# Mutating a minibinder against an Enterococcus macro domain

The target, a macro domain-containing protein from Enterococcus, has this sequence: MINIILGDITKLAFHVDAIVNAANAQLIPGGGVDGAINRAAGPELGKAMAQIGGTPTGTAVITPAYKLNAEYVIHTVGPIYRDGKHGEEAQLYAAYEAVFALAHEKGIHSLATPIISAGVYHYPKEEAARILYEVASRKENEDLQVNIVVIRESWLPIFEKLKE

The starting design is a 75-residue minibinder: MAEGFFTLKDRRFRVIVLADAEPEVSYEDGAAVVRFDGKRLRFTLTEDGVLQARYLDPSVSPEEDLFSVTRLPPR

The predicted pose of the binder on its target:
């Protein structure tokens, strides 16, 4: 089941088993969702991320969620978009596939996710949304509650199109 | 998107920013300040080696996804 939520992923009115973080490959907190998640979770999250030390683009790692209203944070690394001719699409698919694989491995039944690579990494918005929606819609993920959390209303018509 | 570089306490960092023009980097009070697209981003390195970042402009929400930062290898 896929829900589209306009809001702040760190301030959901409900509990989810996991929150997905848009991380970089060195797991050094940045801006955007990554910064917000680290600030809301408290300082232990940054320490856990530093102990892992990084994860390659197209992969994911998992930590406790600490002070967030979730059990876990799944940190994934999407591509920095250049021109679409440097494997960016395959890497973005891989990042989401790694997230859902960890969710299944950990017995996660609900998650909240941003749109990976769609901020400073500059992945084209329509394509970034399509890839997330496509992977979340796969049959093996039909039993997961997927909450796609966006901070701007401009995302809503993009997802309305994808539901058709 | 554009990239800049800064050094704090002999550690080198690469920052990418959501802007068309190359960011300007300056230093003040033990911090690196990155200016891009009319915005300012301040980096400090703690004694324990933790890189901290914040937007200096109150109109920029902390949730804005305007930068990412990684450490360059030591020389």
């Amino acid at each position: 089941m896929i829900n589209i939520i306009l809001g702040d992923i760190t301030k959901l009115a409900f509990h989810v088993d996991a929150i997905v973080n848009a991380a970089n490959a060195q797991l050094i907190p940045g801006g955007g969702v990554d910064g917000a998640i680290n600030r809301a979770a408290g300082p232990e999250l940054g320490k856990a991320m530093a102990q892992i030390g990084g994860t390659p683009t197209g992969t994911a790692v998992i930590t406790p969620a600490y002070k967030l209203n979730a059990e876990y944070v799944i940190h994934t690394v999407g591509p920095i978009y250049r021109d679409g001719k440097h494997g960016e699409e395959a890497q973005l698919y891989a990042a989401y596939e790694a997230v859902f694989a960890l969710a299944h491995e950990k017995g996660i039944h609900s998650l909240a996710t941003p749109i990976i690579s769609a901020g400073v990494y500059h992945y084209p918005k329509e394509e970034a949304a399509r890839i997330l929606y496509e992977v979340a819609s796969r049959k093996e993920n039909e039993d997961l509650q997927v909450n796609i959390v966006v901070i701007r209303e401009s995302w809503l018509p993009i997802f309305e199109k994808l539901k058709e | 998107m554009a990239e800049g570089f800064f050094t704090l306490k002999d550690r080198r960092f690469r920052v990418i920013v959501l802007a068309d023009a190359e960011p300007e980097v300056s230093y003040e009070d033990g911090a690196a300040v990155v200016r891009f697209d009319g915005k300012r981003l301040r980096f400090t390195l703690t004694e324990d080696g933790v890189l901290q970042a914040r937007y200096l402009d109150p109109s920029v929400s902390p949730e804005e996804d305007l930068f990412s930062v990684t450490r360059l290898p030591p020389r």

The site consists mostly of target loops, including Asn24 to Gly32 and Gly119 to His122, with Asp8, Ile80, Ile151, Arg152 and the helical Val33, Ala36 and Arg39 alongside. The binder meets it with a loop containing Glu63 to Asp65, followed by a strand spanning Phe67 to Arg71. Binder Met1, Ile16 and Leu18 add packing against target Ile80, Val120 and Tyr121.

All structures and binding effects here are computed, and none has been tested experimentally. Each design changes one binder residue in the parent sequence, meaning the best design so far.

## Aspartate 65 to valine

On this prediction, aspartate 65 to valine would make binding much weaker. In the binder loop, Asp65 packs against target Gly32, Gly119 and Val120 and shares a backbone hydrogen bond with Val120. The mutant has no reliable modeled pose. A branched, nonpolar side chain may fit poorly so close to the target's main chain.

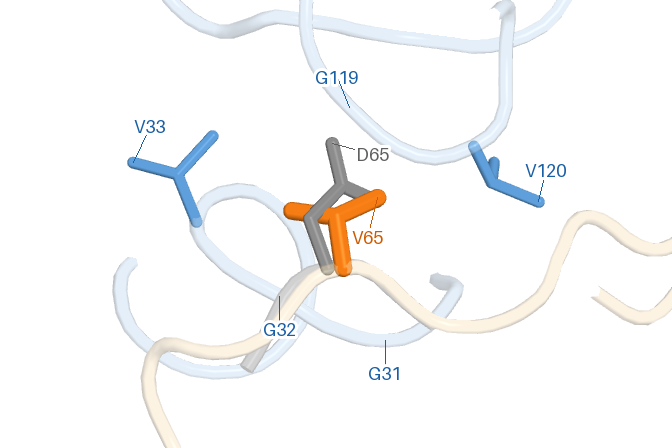
Aspartate 65 to valine near Gly32, Gly119 and Val120, with the old side chain gray, the new one orange and target residues blue. The close-ups each come from a single predicted structure, whose polar contacts are dashed; only those that persist from model to model count as bonds in the text.

## Valine 69 to aspartate

Introducing valine 69 to aspartate is expected to lower binding sharply. Val69 lies in the binder strand, where its backbone hydrogen-bonds to target Asn24. With aspartate, the binder cannot be placed confidently. Valine favors strand geometry and aspartate does not, so the mutation may disturb that bond indirectly.

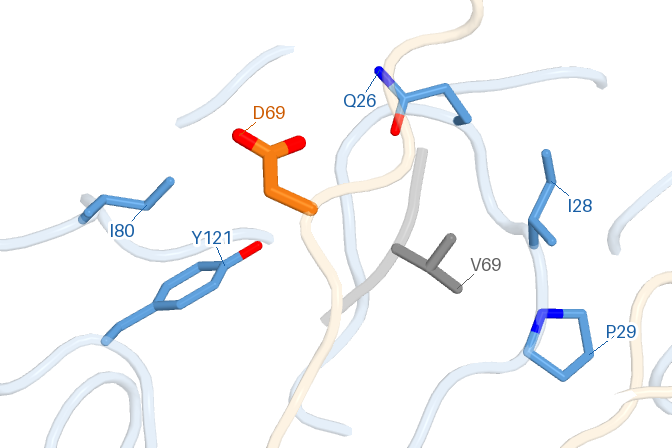
Aspartate replacing valine 69, near target Gln26, Ile28 and Pro29.

## Serine 68 to aspartate

Here serine 68 to aspartate is examined, and predicted binding is essentially unaffected. Ser68, also in the strand, hydrogen-bonds to target Asn24 and packs on Tyr121. Asp68 hydrogen-bonds to and packs against both, but brings its negative charge near target Asp34. The gain and the repulsion may cancel. The parent keeps serine.

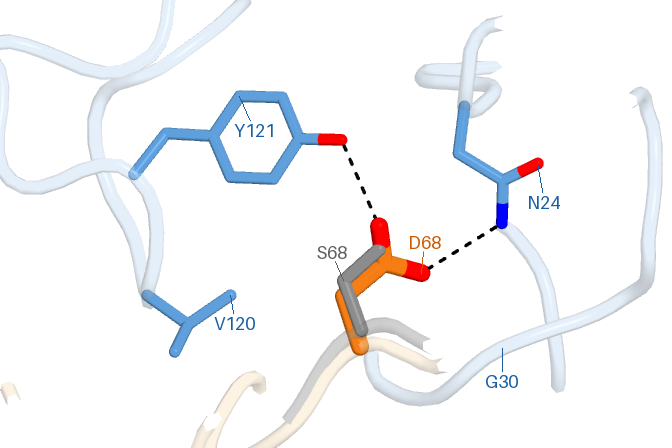
Serine 68 to aspartate, with target Asn24, Val120 and Tyr121.

## Aspartate 65 to tyrosine

With the mutation aspartate 65 to tyrosine, computed binding is greatly weakened relative to the parent sequence. Asp65's close fit against target Gly32, Gly119 and Val120 gives way to an uncertain pose. An aromatic ring may be too bulky for this spot.

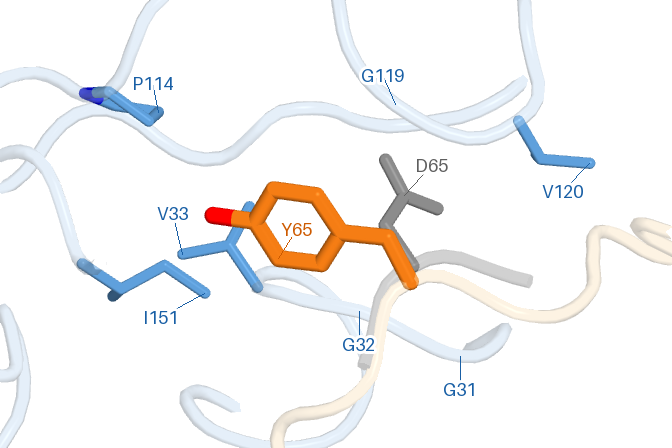
Tyrosine in place of aspartate 65, among target Gly31, Gly32, Gly119 and Val120.

## Valine 69 to lysine

Next to the parent sequence, the valine 69 to lysine variant is predicted to bind far worse. No dependable pose emerges to show whether the backbone bond to target Asn24 survives. Both charges have now fared badly, which suggests that the loss of valine matters more than the sign of the charge.

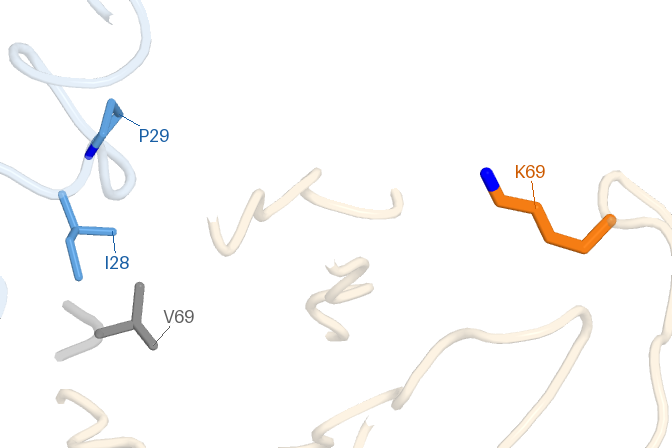
Valine 69 to lysine, laid onto the earlier design's pose beside target Ile28 and Pro29.

## Threonine 70 to leucine

On this prediction, threonine 70 to leucine would make binding weaker. Thr70, in the strand, packs against target Asn24 and Gln26, and so does Leu70. Elsewhere, binder Ile16 loses its packing on target Tyr121. Leucine's shape may shift the binder a little, although the contacts do not establish the cause.

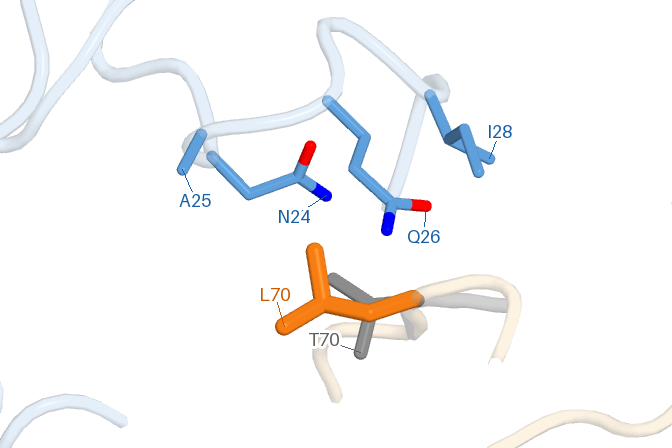
Threonine 70 to leucine, beside target Asn24, Gln26 and Ile28.

## Aspartate 65 to serine

Introducing aspartate 65 to serine is expected to lower binding. Ser65 retains the backbone bond with target Val120, and its hydroxyl also bonds to that residue's main chain. Its packing, however, shrinks to Gly119 alone. A small polar group seems to fit here, which would explain the milder loss than with valine or tyrosine, but serine fills the space less well than aspartate.

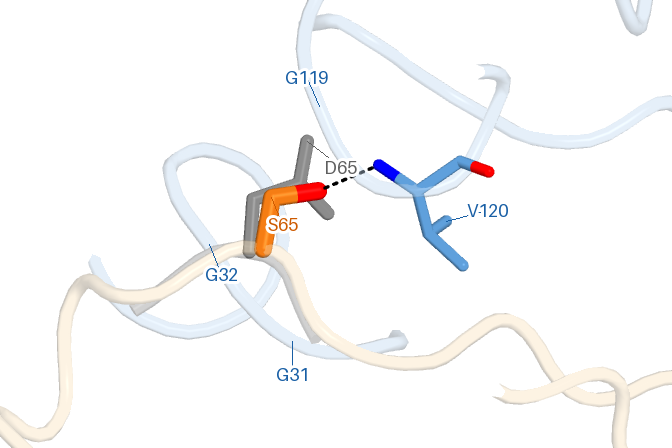
Serine replacing aspartate 65, with target Gly32, Gly119 and Val120.

## Serine 68 to tryptophan

Here serine 68 to tryptophan is examined, and modeled binding is greatly diminished. Serine's hydrogen bond to target Asn24 and packing on Tyr121 belong to a well-defined complex, whereas the mutant's placement is unreliable. The large indole ring probably cannot reproduce that compact polar contact.

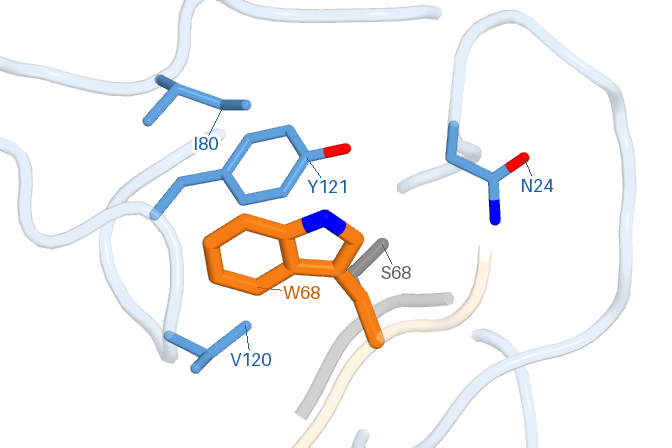
Serine 68 to tryptophan, near target Asn24, Ile80, Val120 and Tyr121.

## Proline 62 to serine

With the mutation proline 62 to serine, predicted binding is about unchanged relative to the parent sequence. Pro62, in the binder loop, only grazes target Gly32 and Arg39. Ser62 hydrogen-bonds to Arg39 through both backbone and side chain. These bonds may merely replace bonds to water, or be offset by the loss of proline's rigidity. Proline stays.

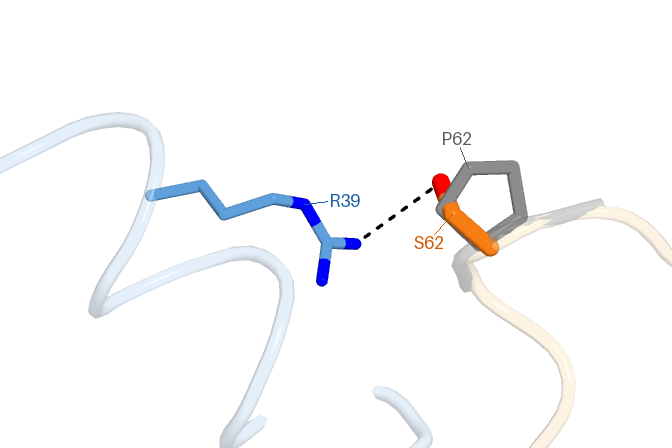
Proline 62 to serine, next to target Arg39.

## Arginine 71 to tyrosine

Compared with the parent sequence, the arginine 71 to tyrosine variant is predicted to bind worse. Tyr71 preserves this strand position's backbone hydrogen bond to target Gln26 and adds packing on Ile28. Binder Asp48 also gains a salt bridge with target Lys47. These additions do not explain the decline, and they show why extra contacts alone are a poor guide.

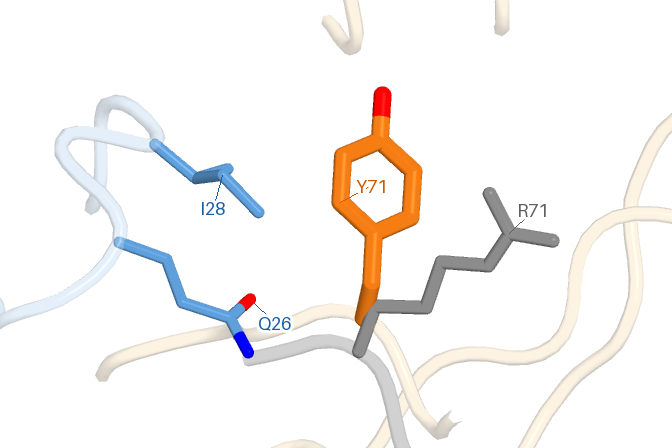
Tyrosine in place of arginine 71, with target Gln26 and Ile28.

## Threonine 70 to glutamine

On this prediction, threonine 70 to glutamine would make binding much weaker. Where threonine rests against target Asn24 and Gln26, glutamine leaves the complex poorly defined. Its flexible side chain may offer a less stable packing surface, even though it could in principle hydrogen-bond to either amide.

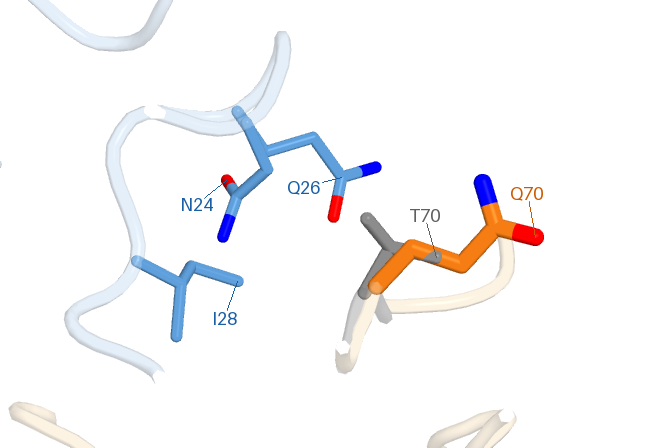
Threonine 70 to glutamine, near target Asn24, Gln26 and Ile28.

## Serine 68 to alanine

Introducing serine 68 to alanine is expected to lower binding substantially. The mutation removes only the hydroxyl that bonds to target Asn24, yet no convincing pose remains. Alanine is small, so crowding is an unlikely cause. Together with the tolerated aspartate and the disfavored tryptophan, this points to a need for a compact hydrogen-bonding side chain.

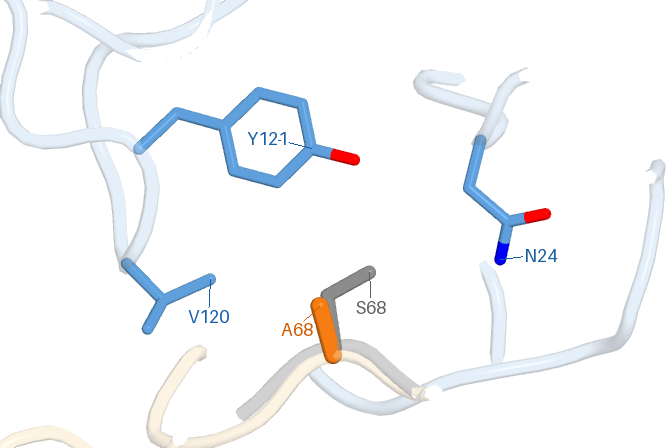
Alanine replacing serine 68, with target Asn24, Val120 and Tyr121.

## Valine 69 to glycine

Here valine 69 to glycine is examined, and computed binding is severely diminished. Glycine could still make the backbone bond to target Asn24, but the binder's position becomes uncertain. Charge alone therefore cannot account for the losses at this position. All three replacements remove a branched, hydrophobic side chain that plausibly holds the strand in shape.

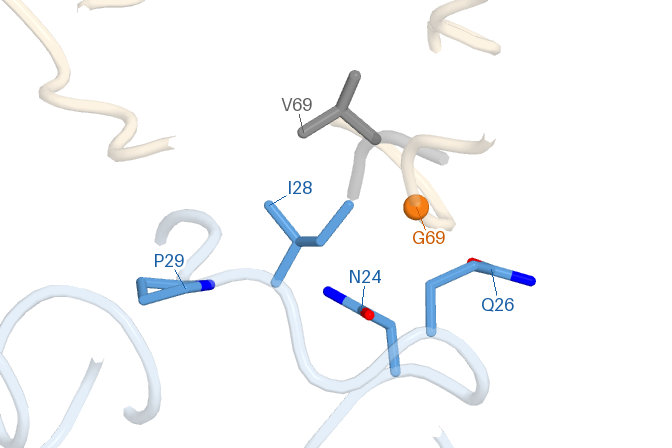
Valine 69 to glycine, near target Asn24, Gln26, Ile28 and Pro29.

## Threonine 70 to phenylalanine

With the mutation threonine 70 to phenylalanine, predicted binding is improved relative to the parent sequence. Phe70 packs on target Asn24 and Gln26, just as threonine does, so the identity of its partners does not explain the gain. A flat, rigid ring may lie against these amide-bearing residues better than threonine, leucine or glutamine can. Phe70 is carried forward in the new parent sequence.

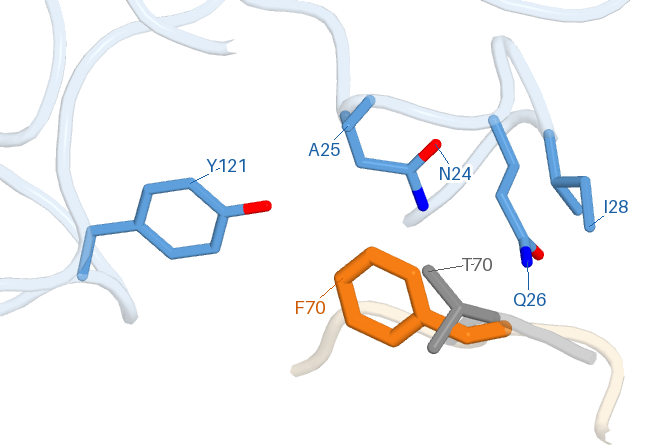
Phenylalanine in place of threonine 70, beside target Asn24, Ala25 and Gln26.

## Aspartate 65 to tyrosine, with Phe70 present

Next to the new parent sequence, the aspartate 65 to tyrosine variant is predicted to bind far worse. This time there is a pose to inspect. Tyr65 keeps the earlier packing and the backbone bond with target Val120, adds packing on Ala22 and Gly31, and hydrogen-bonds to the Ala22 backbone. It loses a side-chain hydrogen bond that Asp65 makes to the Val120 backbone in this parent. That loss, perhaps with crowding, seems to outweigh the additions.

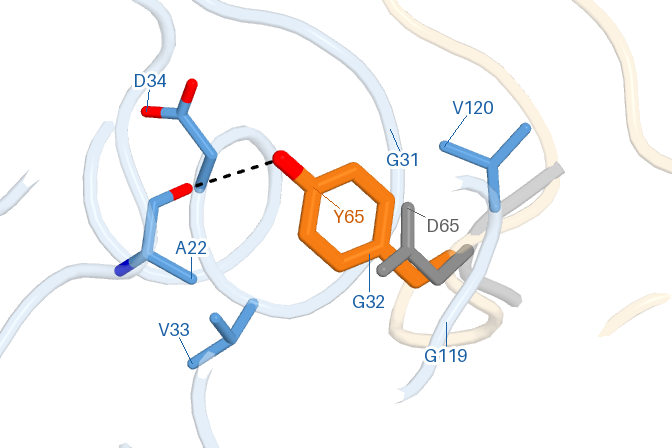
Aspartate 65 to tyrosine, among target Ala22, Gly31, Gly32, Gly119 and Val120.

## Valine 50 to isoleucine

On this prediction, valine 50 to isoleucine would make binding essentially no different. Position 50 lies in another binder strand, and neither side chain touches the target consistently. A conservative exchange outside the interface is expected to matter little. The parent retains valine.

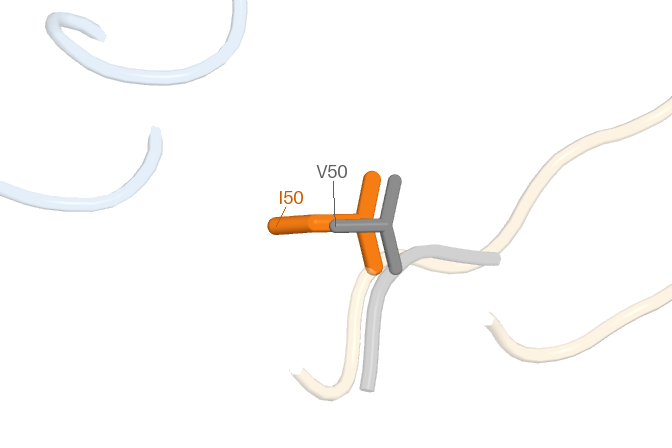
Valine 50 to isoleucine, with no target residue close enough to be drawn.

## Isoleucine 16 to valine

Introducing isoleucine 16 to valine is expected to lower binding. In the current parent, Ile16 reaches from its strand to brush target Ile80 and Val120. Valine, one carbon shorter, brushes only Val120. Reach toward this hydrophobic patch may matter, though such faint contacts are only a partial explanation.

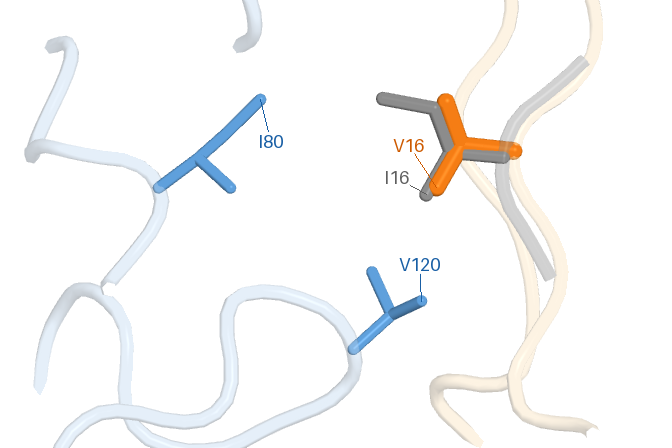
Valine replacing isoleucine 16, near target Ile80 and Val120.

## Glutamate 63 to leucine

Here glutamate 63 to leucine is examined, and predicted binding is enhanced. Glu63, in the binder loop, places its negative charge close to target Asp8. Leu63 removes that pairing and packs against Asp8 and Ile151, while binder Ile16 settles onto target Val120. Relief of repulsion and new nonpolar packing probably both contribute, but this mutation cannot separate them. Leu63 is carried forward.

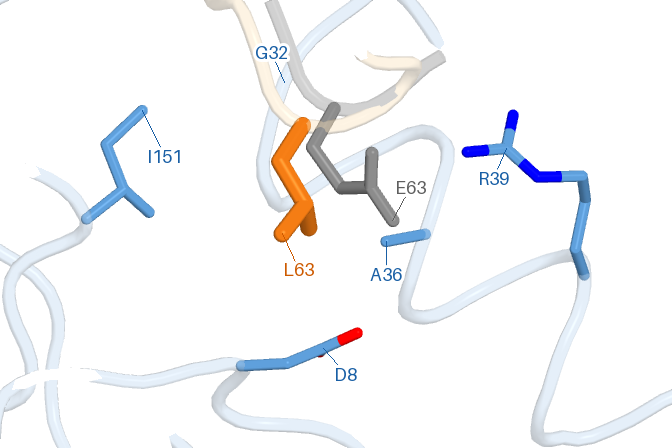
Glutamate 63 to leucine, with target Asp8, Ala36, Arg39 and Ile151.

## The resulting design

The best design combines threonine 70 to phenylalanine with glutamate 63 to leucine. It is predicted to bind far better than the starting design, and its interface is modeled with confidence.

Its sequence is: MAEGFFTLKDRRFRVIVLADAEPEVSYEDGAAVVRFDGKRLRFTLTEDGVLQARYLDPSVSPLEDLFSVFRLPPR

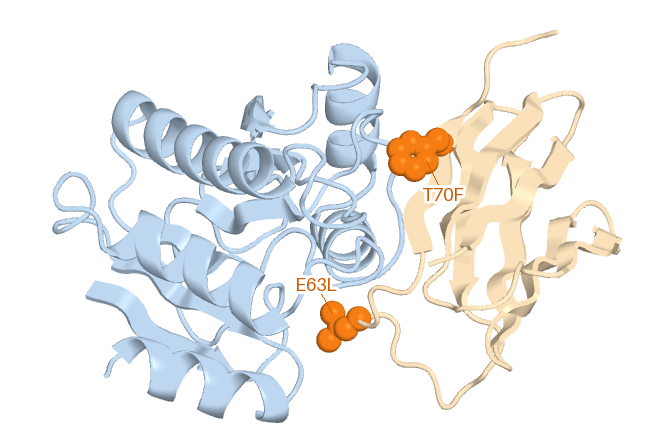
The whole final complex, with the target pale blue, the binder pale orange and the side chains that differ from the start as orange spheres.

## What this target wants from a binder

The predictions favor a loop and strand that follow the target closely through backbone hydrogen bonds: binder Glu64 to target Gly32, Asp65 to Val120, Phe67 to Gly31, Val69 to Asn24 and Arg71 to Gln26. Glu64 also forms a salt bridge with target Arg152, and Phe67 packs on Gly30 and Gly31, although neither binder residue is tested by mutation.

Along this segment, the models prefer aspartate at binder position 65, a compact hydrogen-bonding side chain such as serine or aspartate at 68, valine at 69 and arginine over tyrosine at 71. The gains come from nonpolar leucine at 63, beside target Asp8 and Ile151, and aromatic phenylalanine at 70, against Asn24 and Gln26. Binder Met1, Ile16 and Leu18 cover the target's hydrophobic patch of Ile80, Val120 and Tyr121, with isoleucine preferred over valine at 16. Positions 50 and 62 tolerate the substitutions tried.

The predictions argue against a negative charge at 63, bulky or nonpolar side chains at 65 and 68, charge or glycine at 69, and leucine or glutamine at 70.